# A minibinder series against a YCII-related domain-containing protein

The target was a YCII-related domain-containing protein from Leptospiraceae.

Target sequence: MKTKSENFMKQFIIVLRYLVSIETVDKHVTAHREYLSQGYEQKILLASGPQEPRTGGIFIARAKSRNEMESFCRQDPFYSNGVAEYQILEWNPVKFQKEFEFWL

Starting binder sequence: GRERELAEAQEKRAQAEVKYGEDRPYLERRLAAEVAEAEDPEKARRIGEEYLEKNRRTRESDLRRFDEKIARLQQ

Co-folded model of the target and the binder:
């Protein structure tokens, strides 16, 4: 039986705010989505998508530490090209649908 | 038509300038807080300055695209 500390993953909501026009955001979207595919493969990302209205984006994510979450975000082409800023919000799920347990 | 398209481009350019002016102080405050809490403040400052410079270059490119579109629509 694994201990809580051996399997502990911190939960994050990441809010991106676009710093440039949507036209310029769109120029970087393909590279951004290719990068996010790696995050899904590595089980860092559960879901991601644009906000409505499209002023930014949201990631639902997990990592072993805030530093690891920051490192993931800083490798995003949206970050490296100065397109978006990221607000990294750690949270503790205390109420959720049973199906969410696979992510915890 | 062309007149509507020009007005829209001019409005988007104006909105972008306002947004850039509003975003810069926010980013600078976040950088200052990150530097103040960093284990290595000089490294944190350098990383933040690089990020601000990348943002500045991308904003300039963004504004240039608006200006080029406006110029085309005025011909």
């Amino acid at each position: 039986m694994k201990t809580k500390s051996e399997n502990f993953m911190k939960q994050f909501i990441i809010v991106l705010r676009y710093l440039v026009s949507i036209e310029t955001v769109d120029k970087h979207v393909t590279a951004h989505r290719e990068y996010l595919s790696q995050g899904y493969e590595q089980k860092i990302l559960l879901a991601s998508g644009p906000q409505e209205p499209r002023t930014g984006g949201i990631f639902i994510a997990r990592a072993k530490s805030r530093n690891e979450m920051e490192s993931f975000c800083r490798q995003d082409p949206f970050y490296s090209n100065g397109v978006a800023e990221y607000q990294i919000l750690e949270w503790n799920p205390v109420k959720f649908q049973k199906e969410f347990e696979f992510w915890l | 038509g062309r007149e509507r398209e020009l007005a829209e481009a001019q409005e988007k350019r104006a909105q972008a300038e306002v947004k850039y002016g509003e975003d810069r102080p926010y980013l600078e405050r976040r950088l200052a807080a990150e530097v103040a809490e960093a284990e290595d403040p000089e490294k944190a400052r350098r990383i933040g300055e690089e990020y601000l410079e990348k943002n500045r270059r991308t904003r300039e490119s963004d504004l240039r695209r608006f200006d080029e579109k406006i110029a085309r629509l005025q011909q």

All structures and binding effects were predicted by computation rather than measured.

## D23E and R59Q

The first design combined D23E in binder helix 1 with R59Q in helix 2 and ranked far worse than the start. D23 had formed a salt bridge with target R17 and packed against target L19, whereas R59 only grazed the target. Glutamate preserves the charge but adds length, possibly spoiling that fit. However, no reliable binding pose emerged, and the mutations could not be separated.

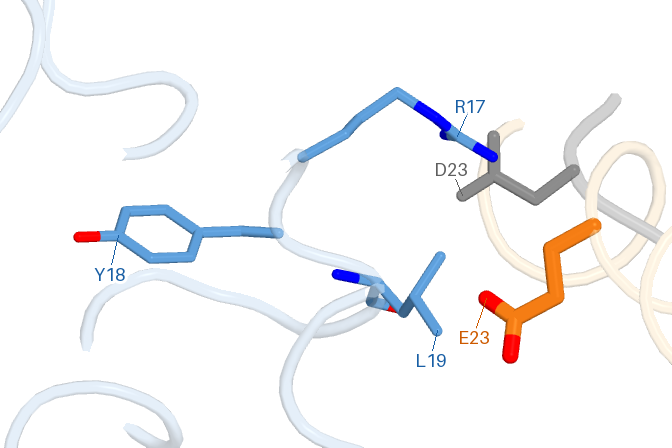
Binder D23E beside target R17, Y18 and L19, with the old side chain gray, the new one orange and target residues blue. Here and below, any dashes link polar atoms that lie close in one sampled model; the text counts only contacts that most of the models share.

## D23L and Y51T

With D23L and Y51T, the modelled interface deteriorated sharply, leaving the binder's placement uncertain. Leucine cannot form the salt bridge to target R17. In helix 2, threonine replaced a tyrosine that had rested against target Y79 and G82 and hydrogen-bonded to the A84 backbone. Either loss might have sufficed.

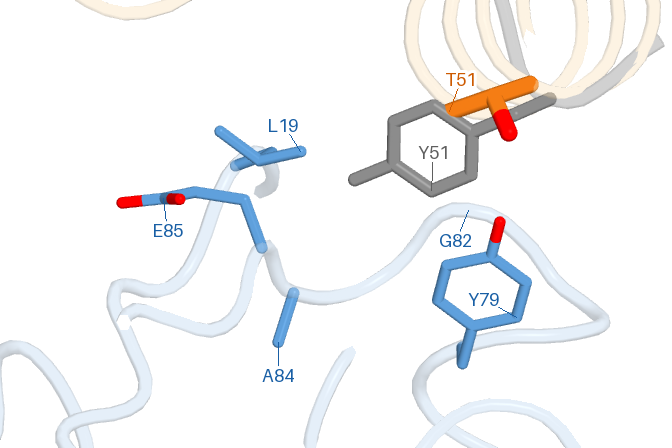
Y51T overlaid on the earlier pose, near target Y79, G82 and A84.

## K19L

The single helix 1 mutation K19L ranked far worse and gave no dependable pose. Although close to the like charge of target R17, K19 had hydrogen-bonded to the target's Y18 backbone and packed against its L19. A leucine side chain cannot donate that bond, which probably outweighed any relief from repulsion.

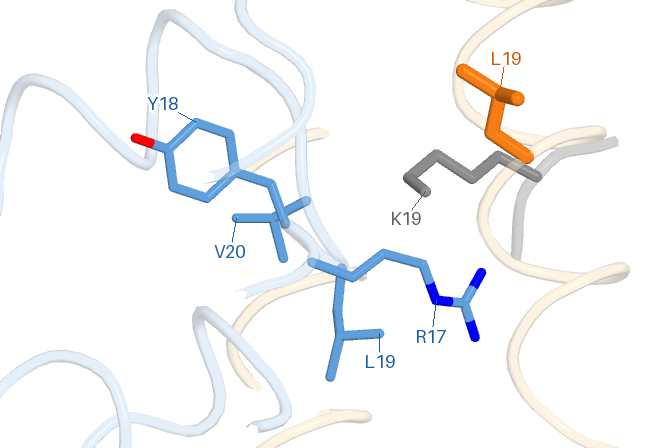
K19L overlaid on the earlier pose, near target R17, Y18 and L19.

## D62H

Introducing D62H into helix 2 made the modelled interface deteriorate severely. D62 had hydrogen-bonded to target S21 and T24, including the S21 backbone. A compact carboxylate suits such clustered donors, and a bulkier, largely neutral histidine presumably could not substitute, though its position remained unresolved.

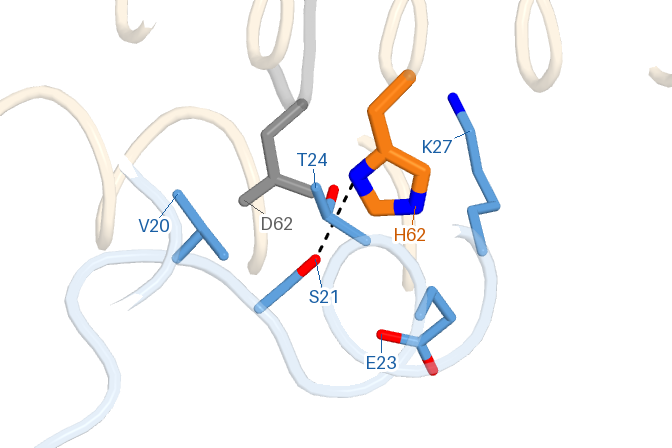
D62H beside target S21, E23 and T24.

## Y20H and N55H

The design carrying Y20H and N55H ranked far worse than the start and could not be placed reliably. Y20 in helix 1 had packed against target V20, while N55 in helix 2 lay against target G82 and bonded to its backbone. Histidine may have disturbed either the nonpolar packing or the hydrogen-bond geometry.

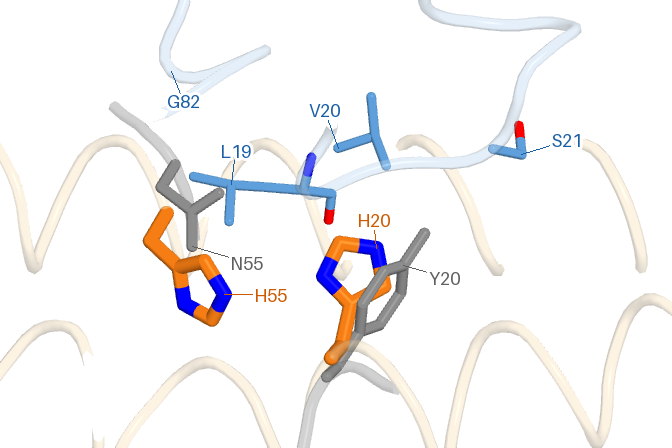
Y20H and N55H overlaid on the earlier pose, near target V20 and G82.

## L31Y

L31Y in helix 1 greatly improved the modelled interface, and this design became the current lead. Leucine had made no stable target contact, whereas tyrosine hydrogen-bonded to target Y79. Its longer reach and hydroxyl group probably put an idle position to use. Elsewhere, binder K54 gained packing against target N81, and binder R65 lost its packing against target K27.

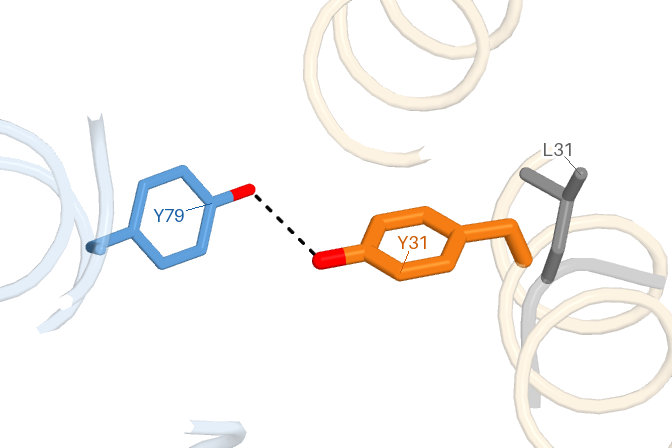
L31Y beside target Y79.

## Y51V

Added to the current lead, Y51V ranked far worse, with no trustworthy pose. Short, branched valine probably could not cover the surface that the aromatic ring had occupied on target Y79 and G82. It also lacked the hydroxyl for bonding to the target's A84 backbone, although this design could not show whether that mattered.

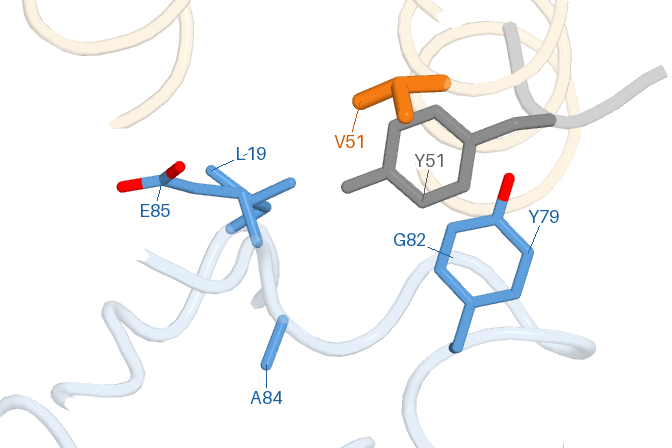
Y51V beside target Y79, G82 and A84.

## Y20L and K54S

The modelled interface deteriorated greatly under Y20L and K54S. Both mutations shortened side chains involved in packing, Y20 against target V20 and K54 against target N81. Lost reach was a plausible cause, but the pose was uncertain and neither mutation was isolated.

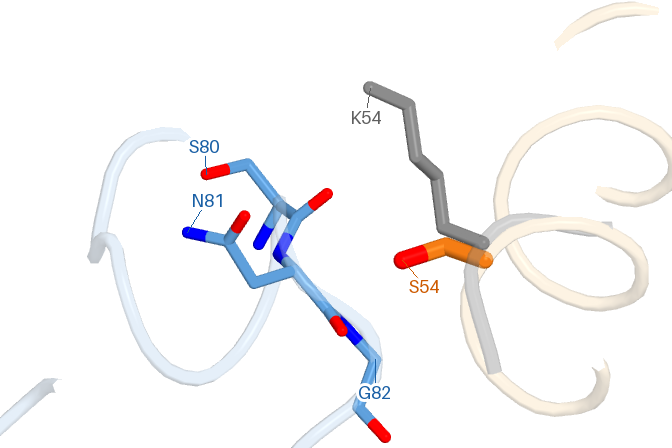
K54S overlaid on the earlier pose, near target S80, N81 and G82.

## D23Y and D62S

Together, D23Y and D62S ranked far worse and yielded no convincing complex. Tyrosine put a large neutral ring where D23 had paired with target R17. Serine can hydrogen-bond, but may have been too short to engage target S21 and T24 as D62 had.

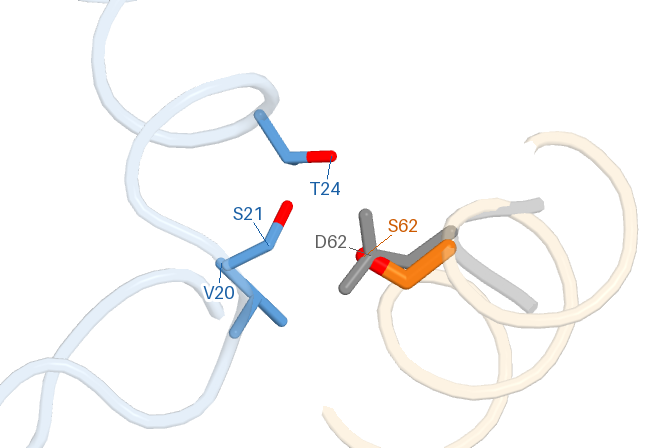
D62S overlaid on the earlier pose, near target S21 and T24.

## Y20H

On its own, Y20H caused a large deterioration of the modelled interface. Tyrosine had leaned on target V20, but the smaller, more polar histidine found no lasting contact. Binder Y26 and R65 also lost hydrogen bonds to target E85 and T24, respectively, and binder K54 left target N81. These scattered losses suggested that Y20 helped seat both helices.

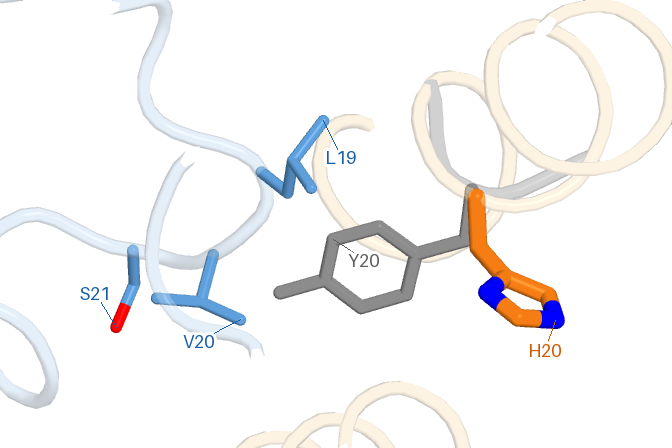
Y20H beside target L19, V20 and S21.

## Y26K and D62S

Pairing Y26K with D62S gave a design that ranked far worse. Y26 in helix 1 had packed against target E85 and hydrogen-bonded to it. Lysine could in principle pair with that glutamate, but no reliable pose supported this. Losing the ring, the D62 carboxylate at target S21 and T24, or both could explain the result.

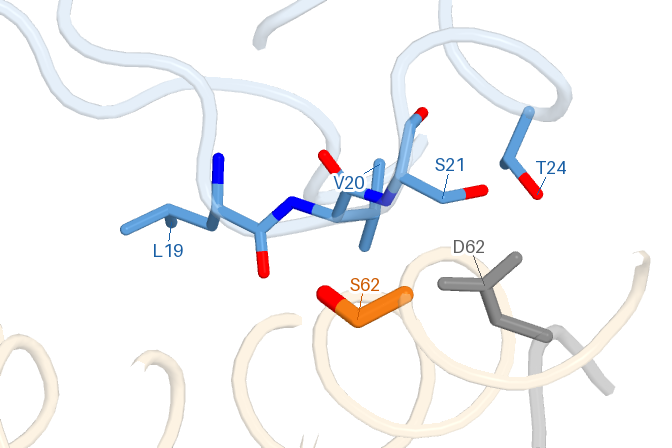
D62S overlaid on the earlier pose, near target V20, S21 and T24.

## K19I and E34H

After K19I and E34H, both in helix 1, the modelled interface deteriorated steeply and the binder's position became unclear. Isoleucine could not supply the K19 hydrogen bond to the target's Y18 backbone, and histidine removed the charge that had paired E34 with target R74. The earlier K19L result suggested that the first loss could have been enough.

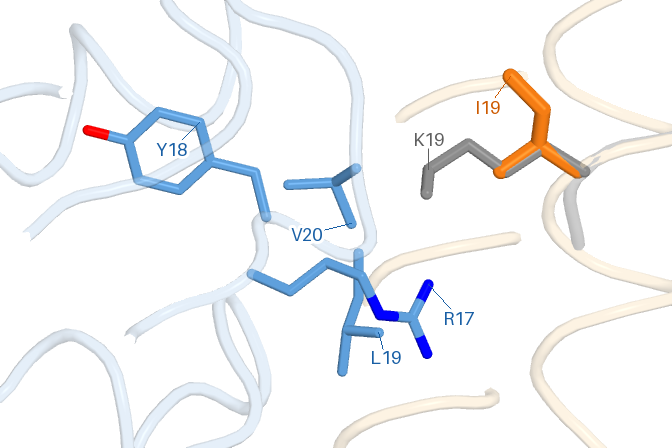
K19I overlaid on the earlier pose, near target R17, Y18 and L19.

## K19V and I47E

K19V with I47E ranked far worse, again without a credible pose. Valine was another nonpolar replacement for the lysine that bonded to target Y18. In helix 2, glutamate replaced an isoleucine that had packed against target R74, but its separate effect could not be read here.

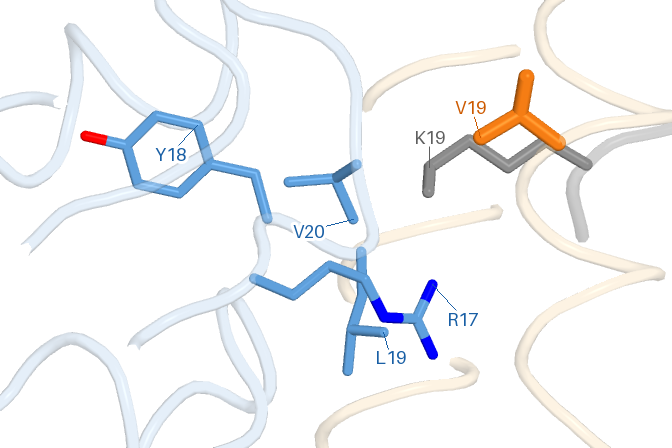
K19V overlaid on the earlier pose, near target R17, Y18 and L19.

## R30K and Y51F

The design with R30K and Y51F ranked better and became the current lead, retaining L31Y. In helix 1, K30 preserved arginine's salt bridge to target E85 and hydrogen bond to the Y86 backbone. F51 gave up the bond to target A84 but packed against target L19 as well as Y79 and G82. The ring therefore seemed more important than the hydroxyl, although neither mutation could be credited alone. Binder K54 also gained contact with target S80, while binder E34 lost its salt bridge to target R74.

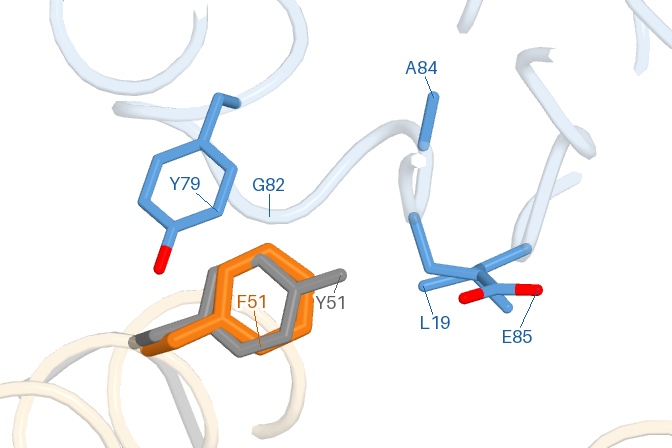
Y51F beside target L19, Y79, G82 and A84.

## T58F and D62Y

Placing T58F and D62Y in helix 2 made the modelled interface deteriorate drastically. T58 had touched target V20 and hydrogen-bonded to the N81 backbone, one turn from the D62 bonds to target S21 and T24. Aromatic rings may have been too bulky against these loops, though the pose was too uncertain to tell.

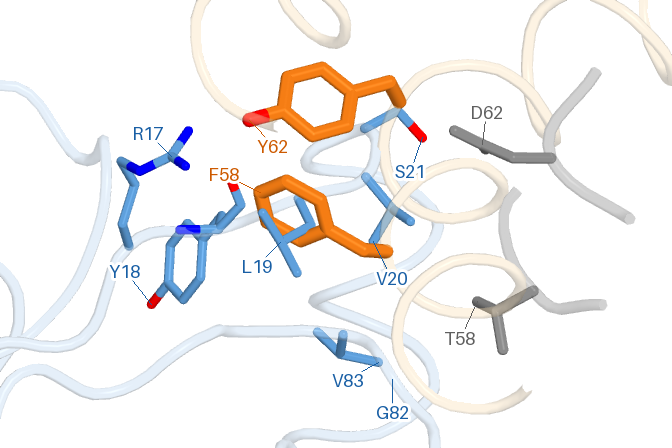
T58F and D62Y overlaid on the earlier pose, near target V20, S21 and G82.

## I47E and R65D

With I47E and R65D in helix 2, the modelled interface improved, and both mutations were carried forward. R65 had lain against the like charge of target K27, whereas D65 formed a salt bridge with it. E47 lost isoleucine's packing against target R74 and made no persistent contact, so the charge reversal was the likelier contributor, though it was not isolated. Binder E34 also regained its salt bridge to target R74, D62 added packing against target T24, and K54 left target S80.

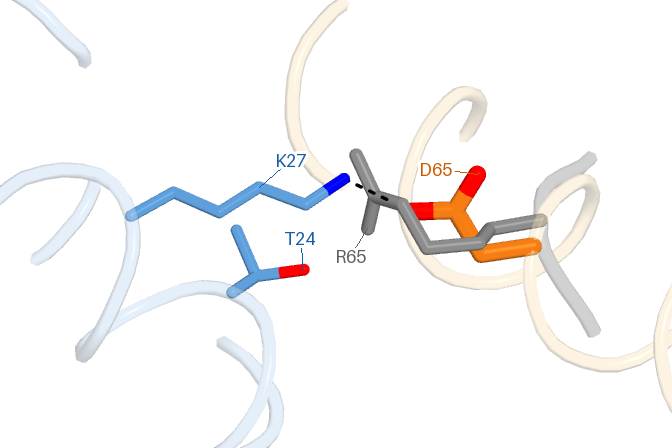
R65D beside target T24 and K27.

## Y31H and D62E

Y31H combined with D62E ranked worse than the current lead. H31 lost the hydrogen bond to target Y79, presumably for lack of reach. E62 kept the bonds to target S21 and T24 but no longer packed against T24. Either change could have contributed. Meanwhile, target R74 switched its salt bridge from binder E34 to E47.

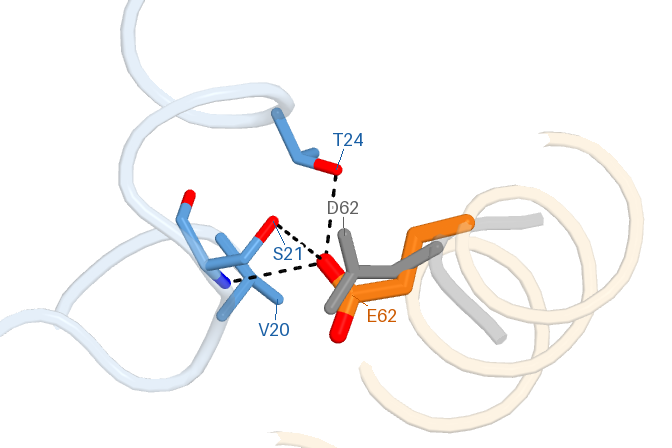
D62E beside target V20, S21 and T24.

## D62Y

Taken alone, D62Y ranked far worse. Tyrosine hydrogen-bonded to target S21 and E23 and packed against both and T24, but lost the bonds to the S21 backbone and to T24. Binder Y26 also lost its hydrogen bond to target E85, and F66 its packing against target S21. New contacts from binder K19 to target V20 and binder E47 to target R74 apparently could not compensate.

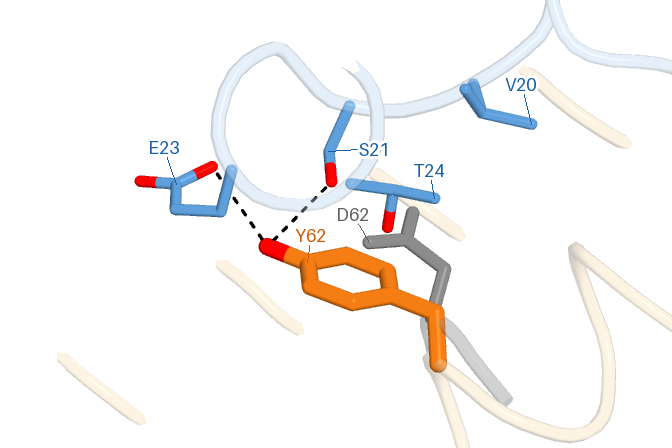
D62Y beside target S21, E23 and T24.

## F51K

The modelled interface deteriorated greatly with F51K. Phenylalanine had covered target L19, Y79 and G82, whereas lysine touched only Y79. Nearby, binder Y31 shifted from target Y79 to E85, and binder Y26 from target E85 to R17. A flexible, charged chain seemed a poor substitute for a flat hydrophobic ring.

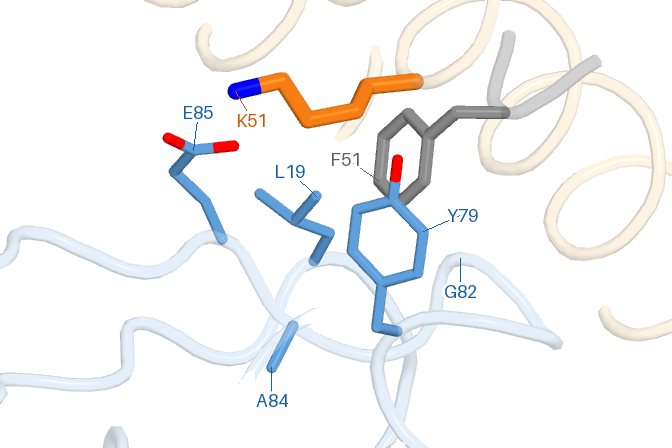
F51K beside target L19, Y79, G82 and E85.

## L31Y, R30K, Y51F, I47E and R65D

The best design overall carried L31Y, R30K, Y51F, I47E and R65D. It ranked far better than the start, and its interface was predicted with confidence.

Final binder sequence: GRERELAEAQEKRAQAEVKYGEDRPYLERKYAAEVAEAEDPEKARREGEEFLEKNRRTRESDLRDFDEKIARLQQ

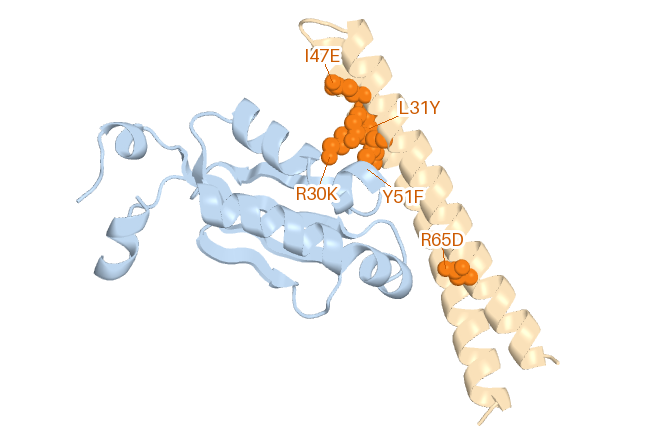
The final complex, with the target pale blue, the binder pale orange and side chains differing from the start as orange spheres.

## What the predictions favored

The predictions favored aromatic residues at three binder positions: tyrosine at 20 against target V20, tyrosine at 31 bonding to target Y79, and a ring at 51, where phenylalanine covered target L19, Y79 and G82. Two polar positions also carried the modelled interface, with lysine preferred at 19 for the target's Y18 backbone and aspartate at 62 for target S21 and T24.

Complementary charges surrounded these contacts, with binder D23 facing target R17, K30 facing target E85 and D65 facing target K27. Support for these choices was less direct, because each position was changed only alongside another.

The clearest changes to avoid, by these predictions, were a nonpolar residue at binder position 19, histidine at 20, a small or charged side chain at 51, and a bulky ring at 62.